The target is an Rrf2 family transcriptional regulator from Bacillota.

Target sequence: MQFSSRLNLACHILLYLAEYQDTQKVTSEVLSATTGVNAVNVRKTLCLLKAANLIEVRPGIGGTFLTRRPAEITLADVFDAVEDKEAPLFPMHANPNRNCPVGRSIGSVMDARIHVLEDALHSEMKHMTIQQMQDDMHSLLQHENTSSDATEKHA

Starting minibinder sequence: NIANLSKEEKERLFIKKAQQLFKLEEQGEDNDEEADRIFYEIMELMDQGDPDLYEIAKRAMREHDEEREEQQ

Modelled complex:
């Protein structure tokens, strides 16, 4: 597992789809505009999400759609789709000195501990869903509207 | 016809299409129509349901990222 900006970008894309797929044609150009990320990185991310069967593209009409409800898509699913599972979350330095007892043992010593941390992180991600993130977004936007309405009444 | 290709032929075609798509995007030209066409061809290839396409997609993304780093 490895942290990168890909997870956040993928979540942004999936949130946009959860919100708008039924009212707009969501293309890679639309996603590039909302994310502020160039089309190549958007299309790379869409390829990964498609390969994980989290999105589909409908022939004829085009546009991008979720394959399942937002509540059925976990942060772990998204992480597994866009990050290299074979790349360690905490990569080992490349060339420890194997003529040193510490240098030749550090990989094995750290591996067990890193594995526990990776499992704990992945387990927590299984409880976070795109639906929860969409609910959070709606709550934030409702707070903005309520504040704006109160201001308008006094104006 | 994609349906008539072997698994290895589909993998090679996928990698080729992915590299073509990313090269168009990197050139900084307004090639959105051509890029979308290649993108939908990639989507169709993935719809063939080959079990290893997920790992092929990740490898193609990694190789493209490495090529960009070498060019910088």
């Amino acid at each position: 597992m490895q942290f990168s900006s890909r997870l956040n970008l993928a979540c942004h894309i999936l949130l946009y789809l959860a919100e708008y797929q039924d009212t707009q044609k969501v293309t890679s150009e639309v996603l590039s505009a909302t994310t502020g990320v160039n089309a190549v990185n958007v299309r790379k991310t869409l390829c990964l999400l498609k390969a994980a069967n989290l999105i589909e593209v409908r022939p004829g009409i085009g546009g991008t759609f979720l394959t399942r409800r937002p509540a059925e898509i976990t942060l772990a699913d998204v992480f597994d789709a866009v990050e290299d599972k074979e790349a360690p979350l905490f990569p080992m330095h490349a060339n420890p000195n194997r003529n040193c007892p510490v240098g030749r043992s550090i990989g094995s010593v750290m591996d067990a501990r890193i594995h526990v941390l990776e499992d704990a992180l992945h387990s927590e991600m299984k409880h976070m869903t795109i639906q929860q993130m969409q609910d959070d977004m709606h709550s934030l936007l409702q707070h903005e509207n309520t504040s704006s309405d109160a201001t308008e009444k006094h104006a | 016809n994609i349906a008539n290709l072997s698994k290895e032929e589909k993998e090679r075609l996928f990698i080729k299409k992915a590299q073509q798509l990313f090269k168009l995007e990197e050139q900084g030209e307004d090639n959105d129509e051509e890029a979308d066409r290649i993108f939908y061809e990639i989507m169709e290839l993935m719809d063939q349901g080959d079990p290893d396409l997920y790992e092929i997609a990740k490898r193609a993304m990694r190789e493209h990222d490495e090529e960009r780093e070498e060019q910088q």

All structures and binding outcomes here are computed predictions, with no experiment behind them.

Met61, in the binder's third helix, rests against target Lys44, Cys47 and Leu48. Would dropping M61V from the panel mean missing a better binder?

Prediction: Yes, keep it; it is predicted to bind better and becomes the running best. Val61 retains Lys44 and Leu48 but gives up Cys47. A compact side chain may fit here more easily, though the contacts alone do not explain the gain.

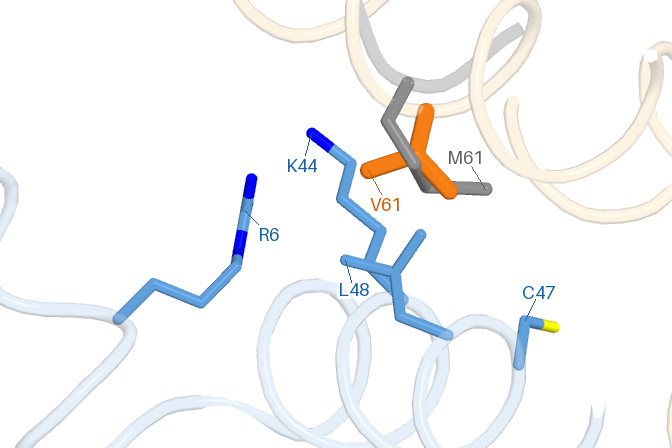
M61V, with the old side chain gray, the new one orange, and target Arg6, Lys44, Cys47 and Leu48 blue. Each close-up shows one of several predicted models, with close polar atoms joined by dashes; the discussion ignores those that don't recur across predictions.

Binder Val61 touches target Lys44 and Leu48, while Arg68, further along its helix, grazes target Val40. Would you expect V61W with R68S to loosen the hold?

Prediction: Yes, the modelled hold loosens, and neither is kept. Trp61 trades Leu48 for Cys47, Ser68 has no lasting contact, and binder Phe22 and His64 stop packing against Lys44. The bulky indole may crowd its neighbours, but either substitution could be responsible.

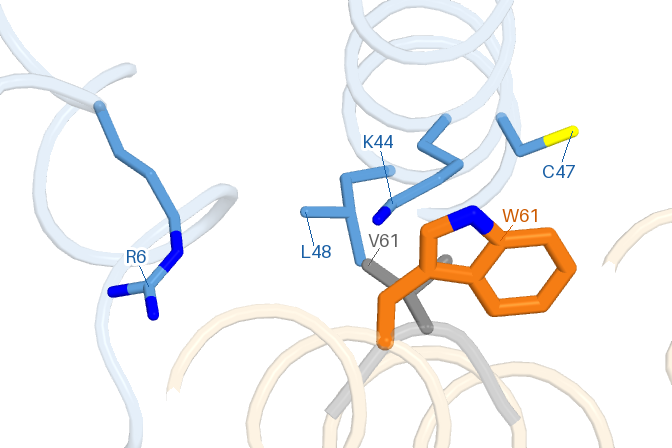
V61W beside target Arg6, Lys44, Cys47 and Leu48.

Ala18, in the binder's first helix, has no regular target partner, and Asp47, in the second, forms a salt bridge with target Lys50. How do A18L and D47E together alter the interaction?

Prediction: The computed interaction is enhanced, and both carry forward. Leu18 stays off the target and Glu47 keeps the bridge. Glutamate's longer reach or better packing within the binder might help; the contacts do not say.

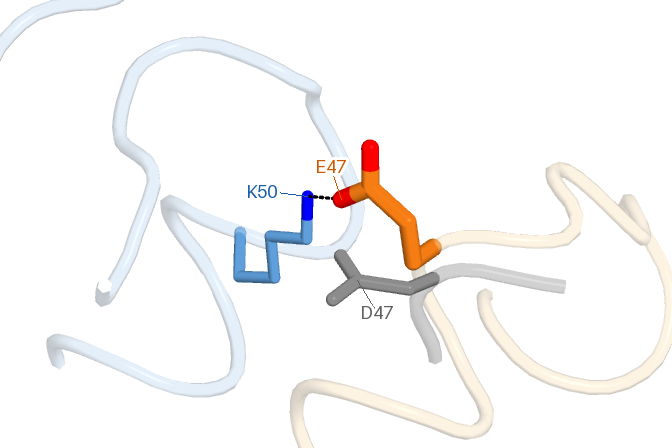
D47E beside target Lys50.

Phe39, in the binder's second helix, lies against target Arg43, Leu46 and Cys47. Does F39L make a better binder?

Prediction: No, predicted binding is about the same, so Phe39 stays. Leu39 keeps Arg43 and Leu46, which binder Ala35 and Met43, respectively, now also touch. That extra packing may offset losing Cys47.

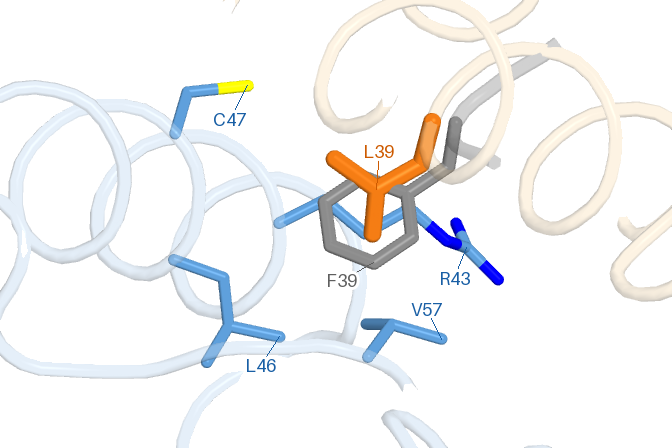
F39L among target Arg43, Leu46, Cys47 and Val57.

In the binder's second helix, Glu44 makes no lasting target contact and Glu47 pairs with target Lys50. Would discarding the mutant with E44R and E47R mean missing a better binder?

Prediction: No, drop it; predicted binding declines. Neither arginine engages the target, and the Lys50 bridge disappears. Placing positive charge near a lysine is a likely cause, although the substitutions are not tested separately.

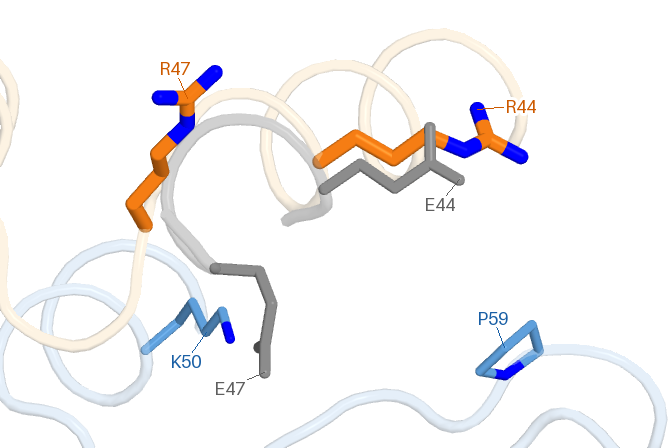
E47R and E44R with target Lys50 and Pro59.

In the running best, binder Arg68 sits near the likewise positive target Lys44. Would you expect R68V to loosen the hold?

Prediction: No, the modelled hold tightens, and Val68 is kept. Valine makes no consistent target contact, so the benefit probably comes from relieving repulsion.

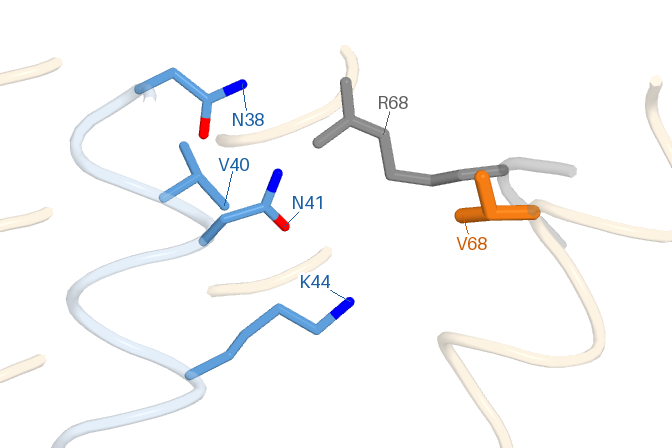
R68V near target Asn38, Val40, Asn41 and Lys44.

Binder Glu47 bridges to target Lys50 while lying near target Glu56, and Asp65, in the binder's third helix, bridges to target Arg6 and Lys44. How do E47A and D65E alter the interaction?

Prediction: The computed interaction is diminished, and both are set aside. Ala47 and Glu65 only brush their former bridging partners. Glu65 loses its bridges despite keeping its charge, suggesting that length matters there, though its share of the decline is unknown.

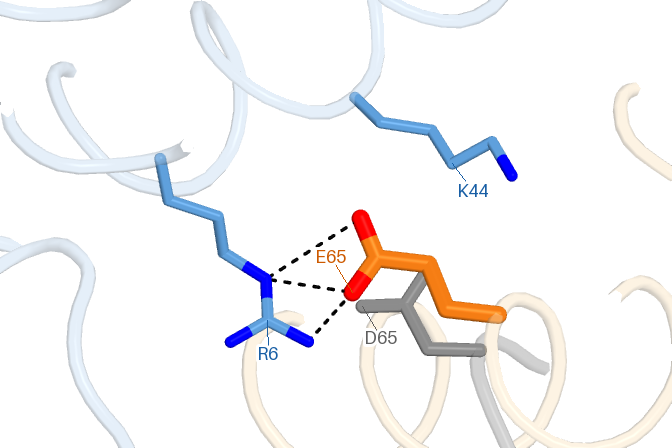
D65E beside target Arg6 and Lys44.

Leu21, in the binder's first helix, only just reaches target Arg43. Does L21M make a better binder?

Prediction: Yes, it is predicted to, and it joins the running best. Met21 now packs against Arg43, as does binder Asp36. The longer, flexible methionine plausibly lies along the arginine's hydrocarbon stem.

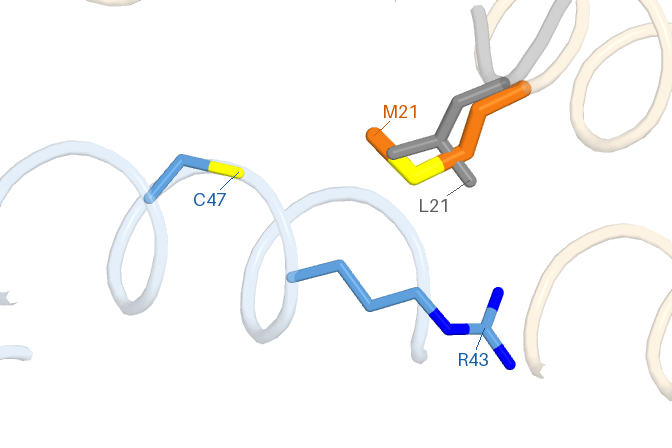
L21M with target Arg43 and Cys47.

Binder Phe39 still covers target Arg43, Leu46 and Cys47. Would leaving out F39G mean missing a better binder?

Prediction: No, drop it; predicted binding falls steeply. Gly39 merely skims Arg43, which also loses its salt bridge to binder Asp32 and its packing with binder Asp36. Since leucine is tolerated, this position seems to need nonpolar bulk more than a ring. Glycine may also destabilize the helix.

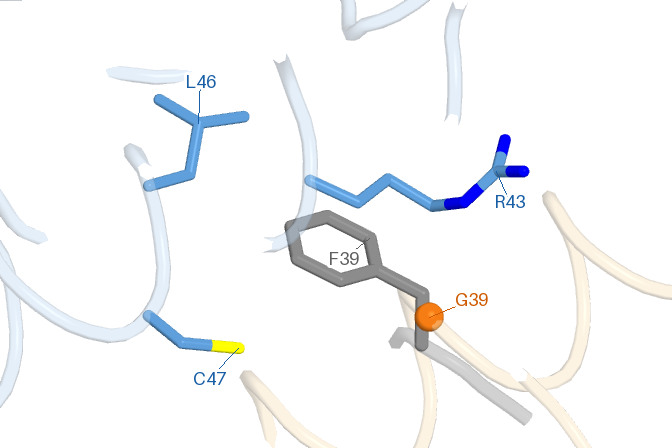
F39G facing target Arg43, Leu46 and Cys47.

Binder Phe39 occupies that same patch, and Tyr54, in the binder's third helix, leans on target Ala51. Would you expect F39D with Y54G to loosen the hold?

Prediction: Yes, the modelled hold loosens greatly, and neither is kept. Asp39 finds no stable partner, Gly54 hardly reaches Ala51, and the binder shifts, losing the hydrogen bond from its Asp36 to target Ser28. Removing both rings probably strips away packing that positions the helices.

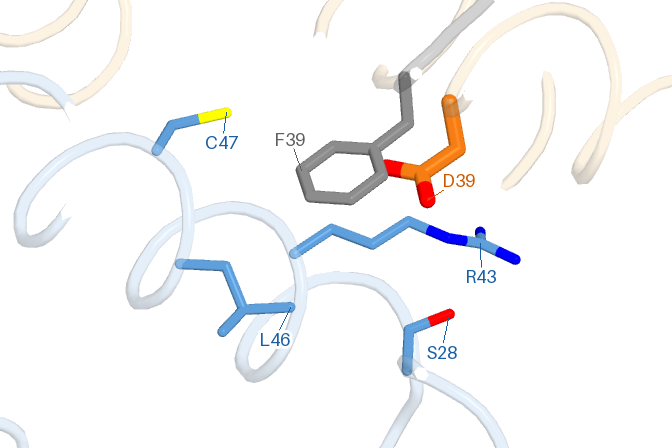
F39D with target Ser28, Arg43, Leu46 and Cys47.

Binder Tyr54 sits against target Ala51. How does Y54F alter the interaction?

Prediction: It leaves the computed interaction essentially unaltered, and Tyr54 stays. Phe54 touches Ala51 too, suggesting that the tyrosine hydroxyl contributes little here.

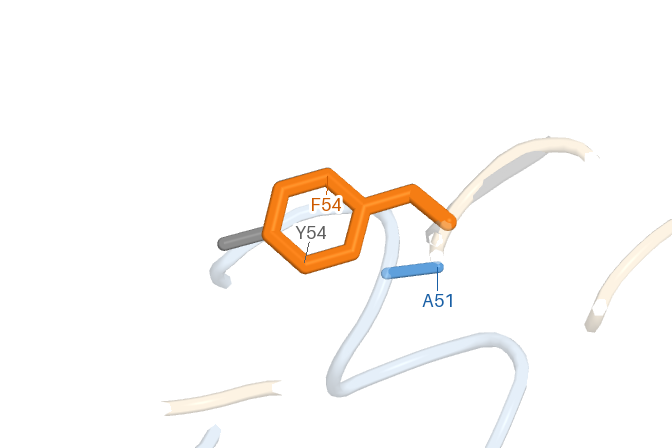
Y54F beside target Ala51.

Binder Asp65 pairs its negative charge with target Arg6 and Lys44. Does D65M make a better binder?

Prediction: No, predicted binding is worse, so Asp65 remains. Met65 packs against both residues but cannot form salt bridges, and binder Met21 and Asp36 lose packing with target Arg43. Nonpolar contact appears a poor replacement for charge pairing here.

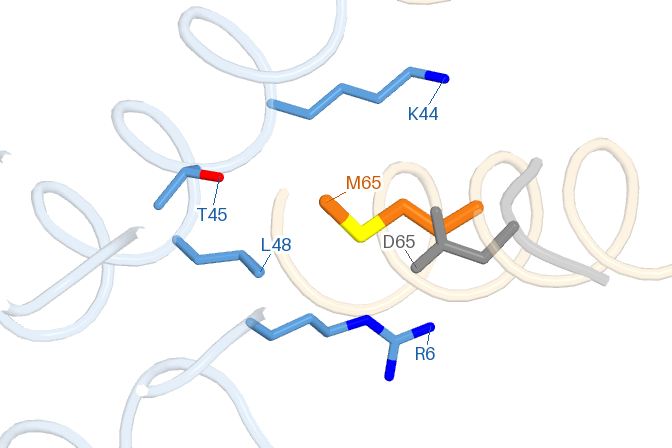
D65M among target Arg6, Lys44, Thr45 and Leu48.

Glu25, in the binder's first helix, touches target Val40 and bridges to target Arg43, which Ala35 in the binder's second helix grazes. Would dropping the mutant with E25R and A35E mean missing a better binder?

Prediction: No, drop it; predicted binding declines sharply. Arg25 retains Val40 but brings positive charge close to Arg43. Glu35 gains a bridge to that arginine, while binder Asp32 loses its own. The new pairing apparently cannot make up for the disrupted acidic cluster.

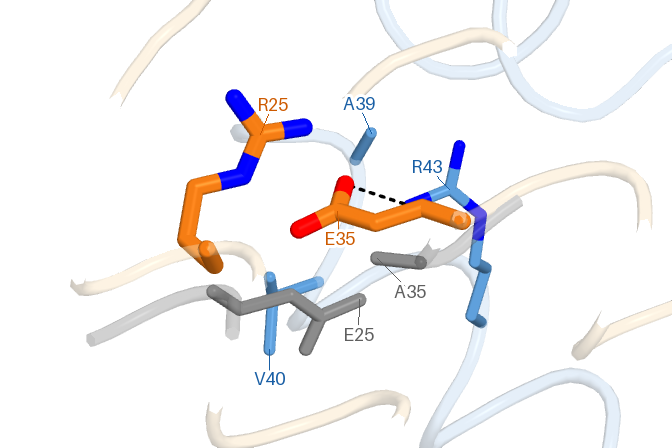
E25R and A35E around target Ala39, Val40 and Arg43.

His64, in the binder's third helix, both packs against and hydrogen-bonds to target Lys44. Would you expect H64Y to loosen the hold?

Prediction: Yes, the modelled hold is far looser, and His64 stays. Tyr64 preserves the packing without the hydrogen bond. Histidine's ring nitrogen probably sits where the more distant tyrosine hydroxyl cannot.

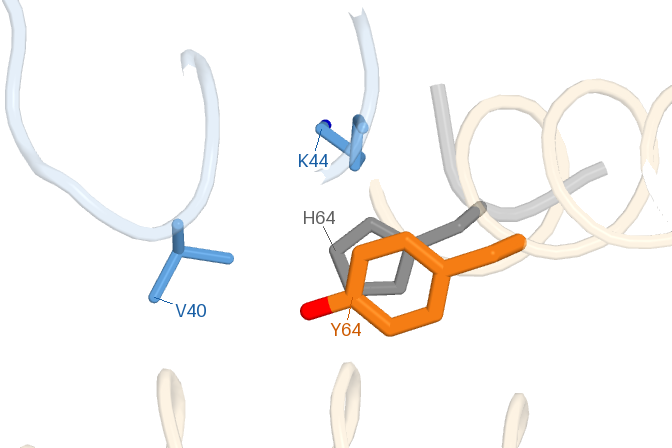
H64Y beside target Val40 and Lys44.

Met46, in the binder's second helix, contacts target Lys50 and Ala51, and binder Tyr54 also meets Ala51. How do M46L and Y54H alter the interaction?

Prediction: The computed interaction is enhanced, and both enter the running best. Leu46 adds target Cys47, while His54 adds target Ala52 and Ala81, hydrogen-bonding to the latter's backbone. Binder Lys58 gains contacts with target Asp80 and Ala81, although binder Asp36 loses its bond to target Ser28. A closer fit around these small alanines may explain the gain, which cannot be assigned to either substitution alone.

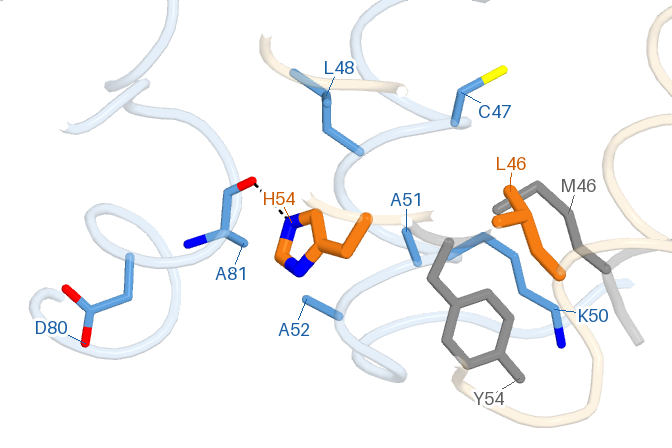
M46L and Y54H with target Cys47, Leu48, Lys50, Ala51, Ala52, Asp80 and Ala81.

Phe22, in the binder's first helix, rests against target Lys44, which binder His64 also touches and hydrogen-bonds to. Does F22W with H64Y make a better binder?

Prediction: No, it is predicted to be far worse, and neither is kept. Both new rings contact Lys44, but the hydrogen bond is gone. H64Y alone also does great harm, so the effect of Trp22 remains unclear.

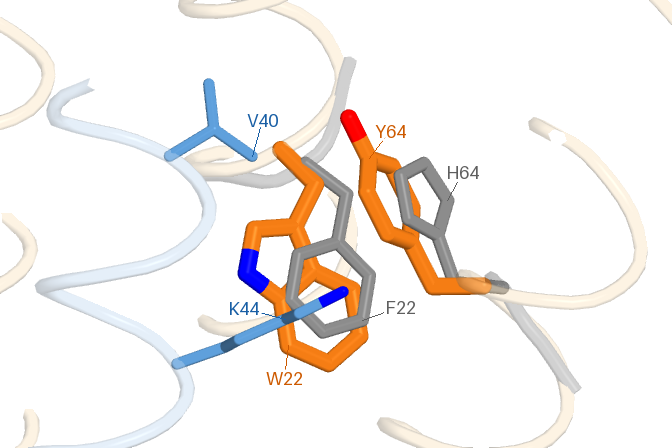
H64Y and F22W beside target Val40 and Lys44.

With Leu46 and His54 in the binder, its Asp65 still bridges to target Arg6 and Lys44. Would omitting D65M in this background mean missing a better binder?

Prediction: No, drop it; predicted binding is much weaker. Met65 packs only against Arg6, and binder His54 loses its packing with target Ala81. The missing salt bridges are again the likely cause.

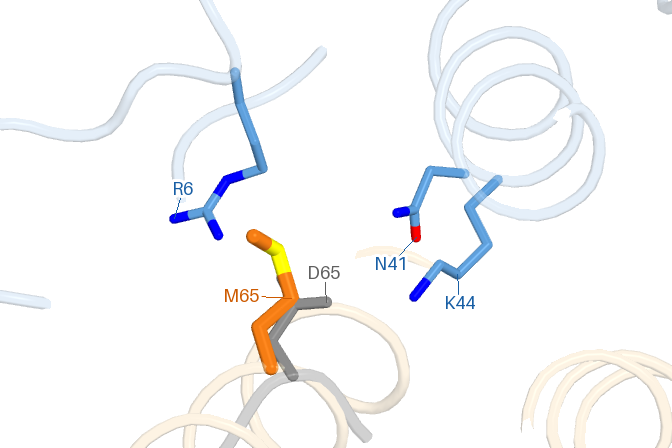
D65M near target Arg6, Asn41 and Lys44.

Which design is best overall?

Prediction: The one carrying A18L, L21M, M46L, D47E, Y54H, M61V and R68V. It is expected to bind far better than the starting design, and its interface is modelled with confidence.

Final sequence: NIANLSKEEKERLFIKKLQQMFKLEEQGEDNDEEADRIFYEIMELLEQGDPDLHEIAKRAVREHDEEVEEQQ

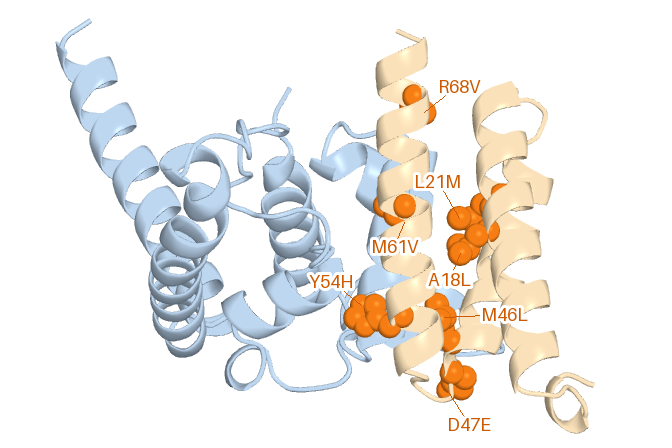
The final complex, with the target pale blue, the binder pale orange and side chains that differ from the start as orange spheres.

What does this target want from a binder?

The predictions favor acids facing the target's basic residues: binder Glu25, Asp32 and Asp36 around target Arg43, binder Glu47 opposite target Lys50, and the short binder Asp65 between target Arg6 and Lys44. They also favor keeping the hydrogen bond from binder His64 to Lys44.

For packing, they favor phenylalanine or leucine at binder position 39, methionine at 21 and compact valine at 61. Binder Leu46 and His54 are favored as a pair near target Ala51, supported by binder Met43 against target Cys47 and binder Lys58 along the target backbone at Asp80 and Glu83.

The predictions argue against removing nonpolar bulk at binder position 39, placing tyrosine at 64 or losing the salt bridges at 65. They also disfavor arginine near the target's positive charges, most directly at binder position 68 and, on the evidence of double mutants only, at 25 and 47.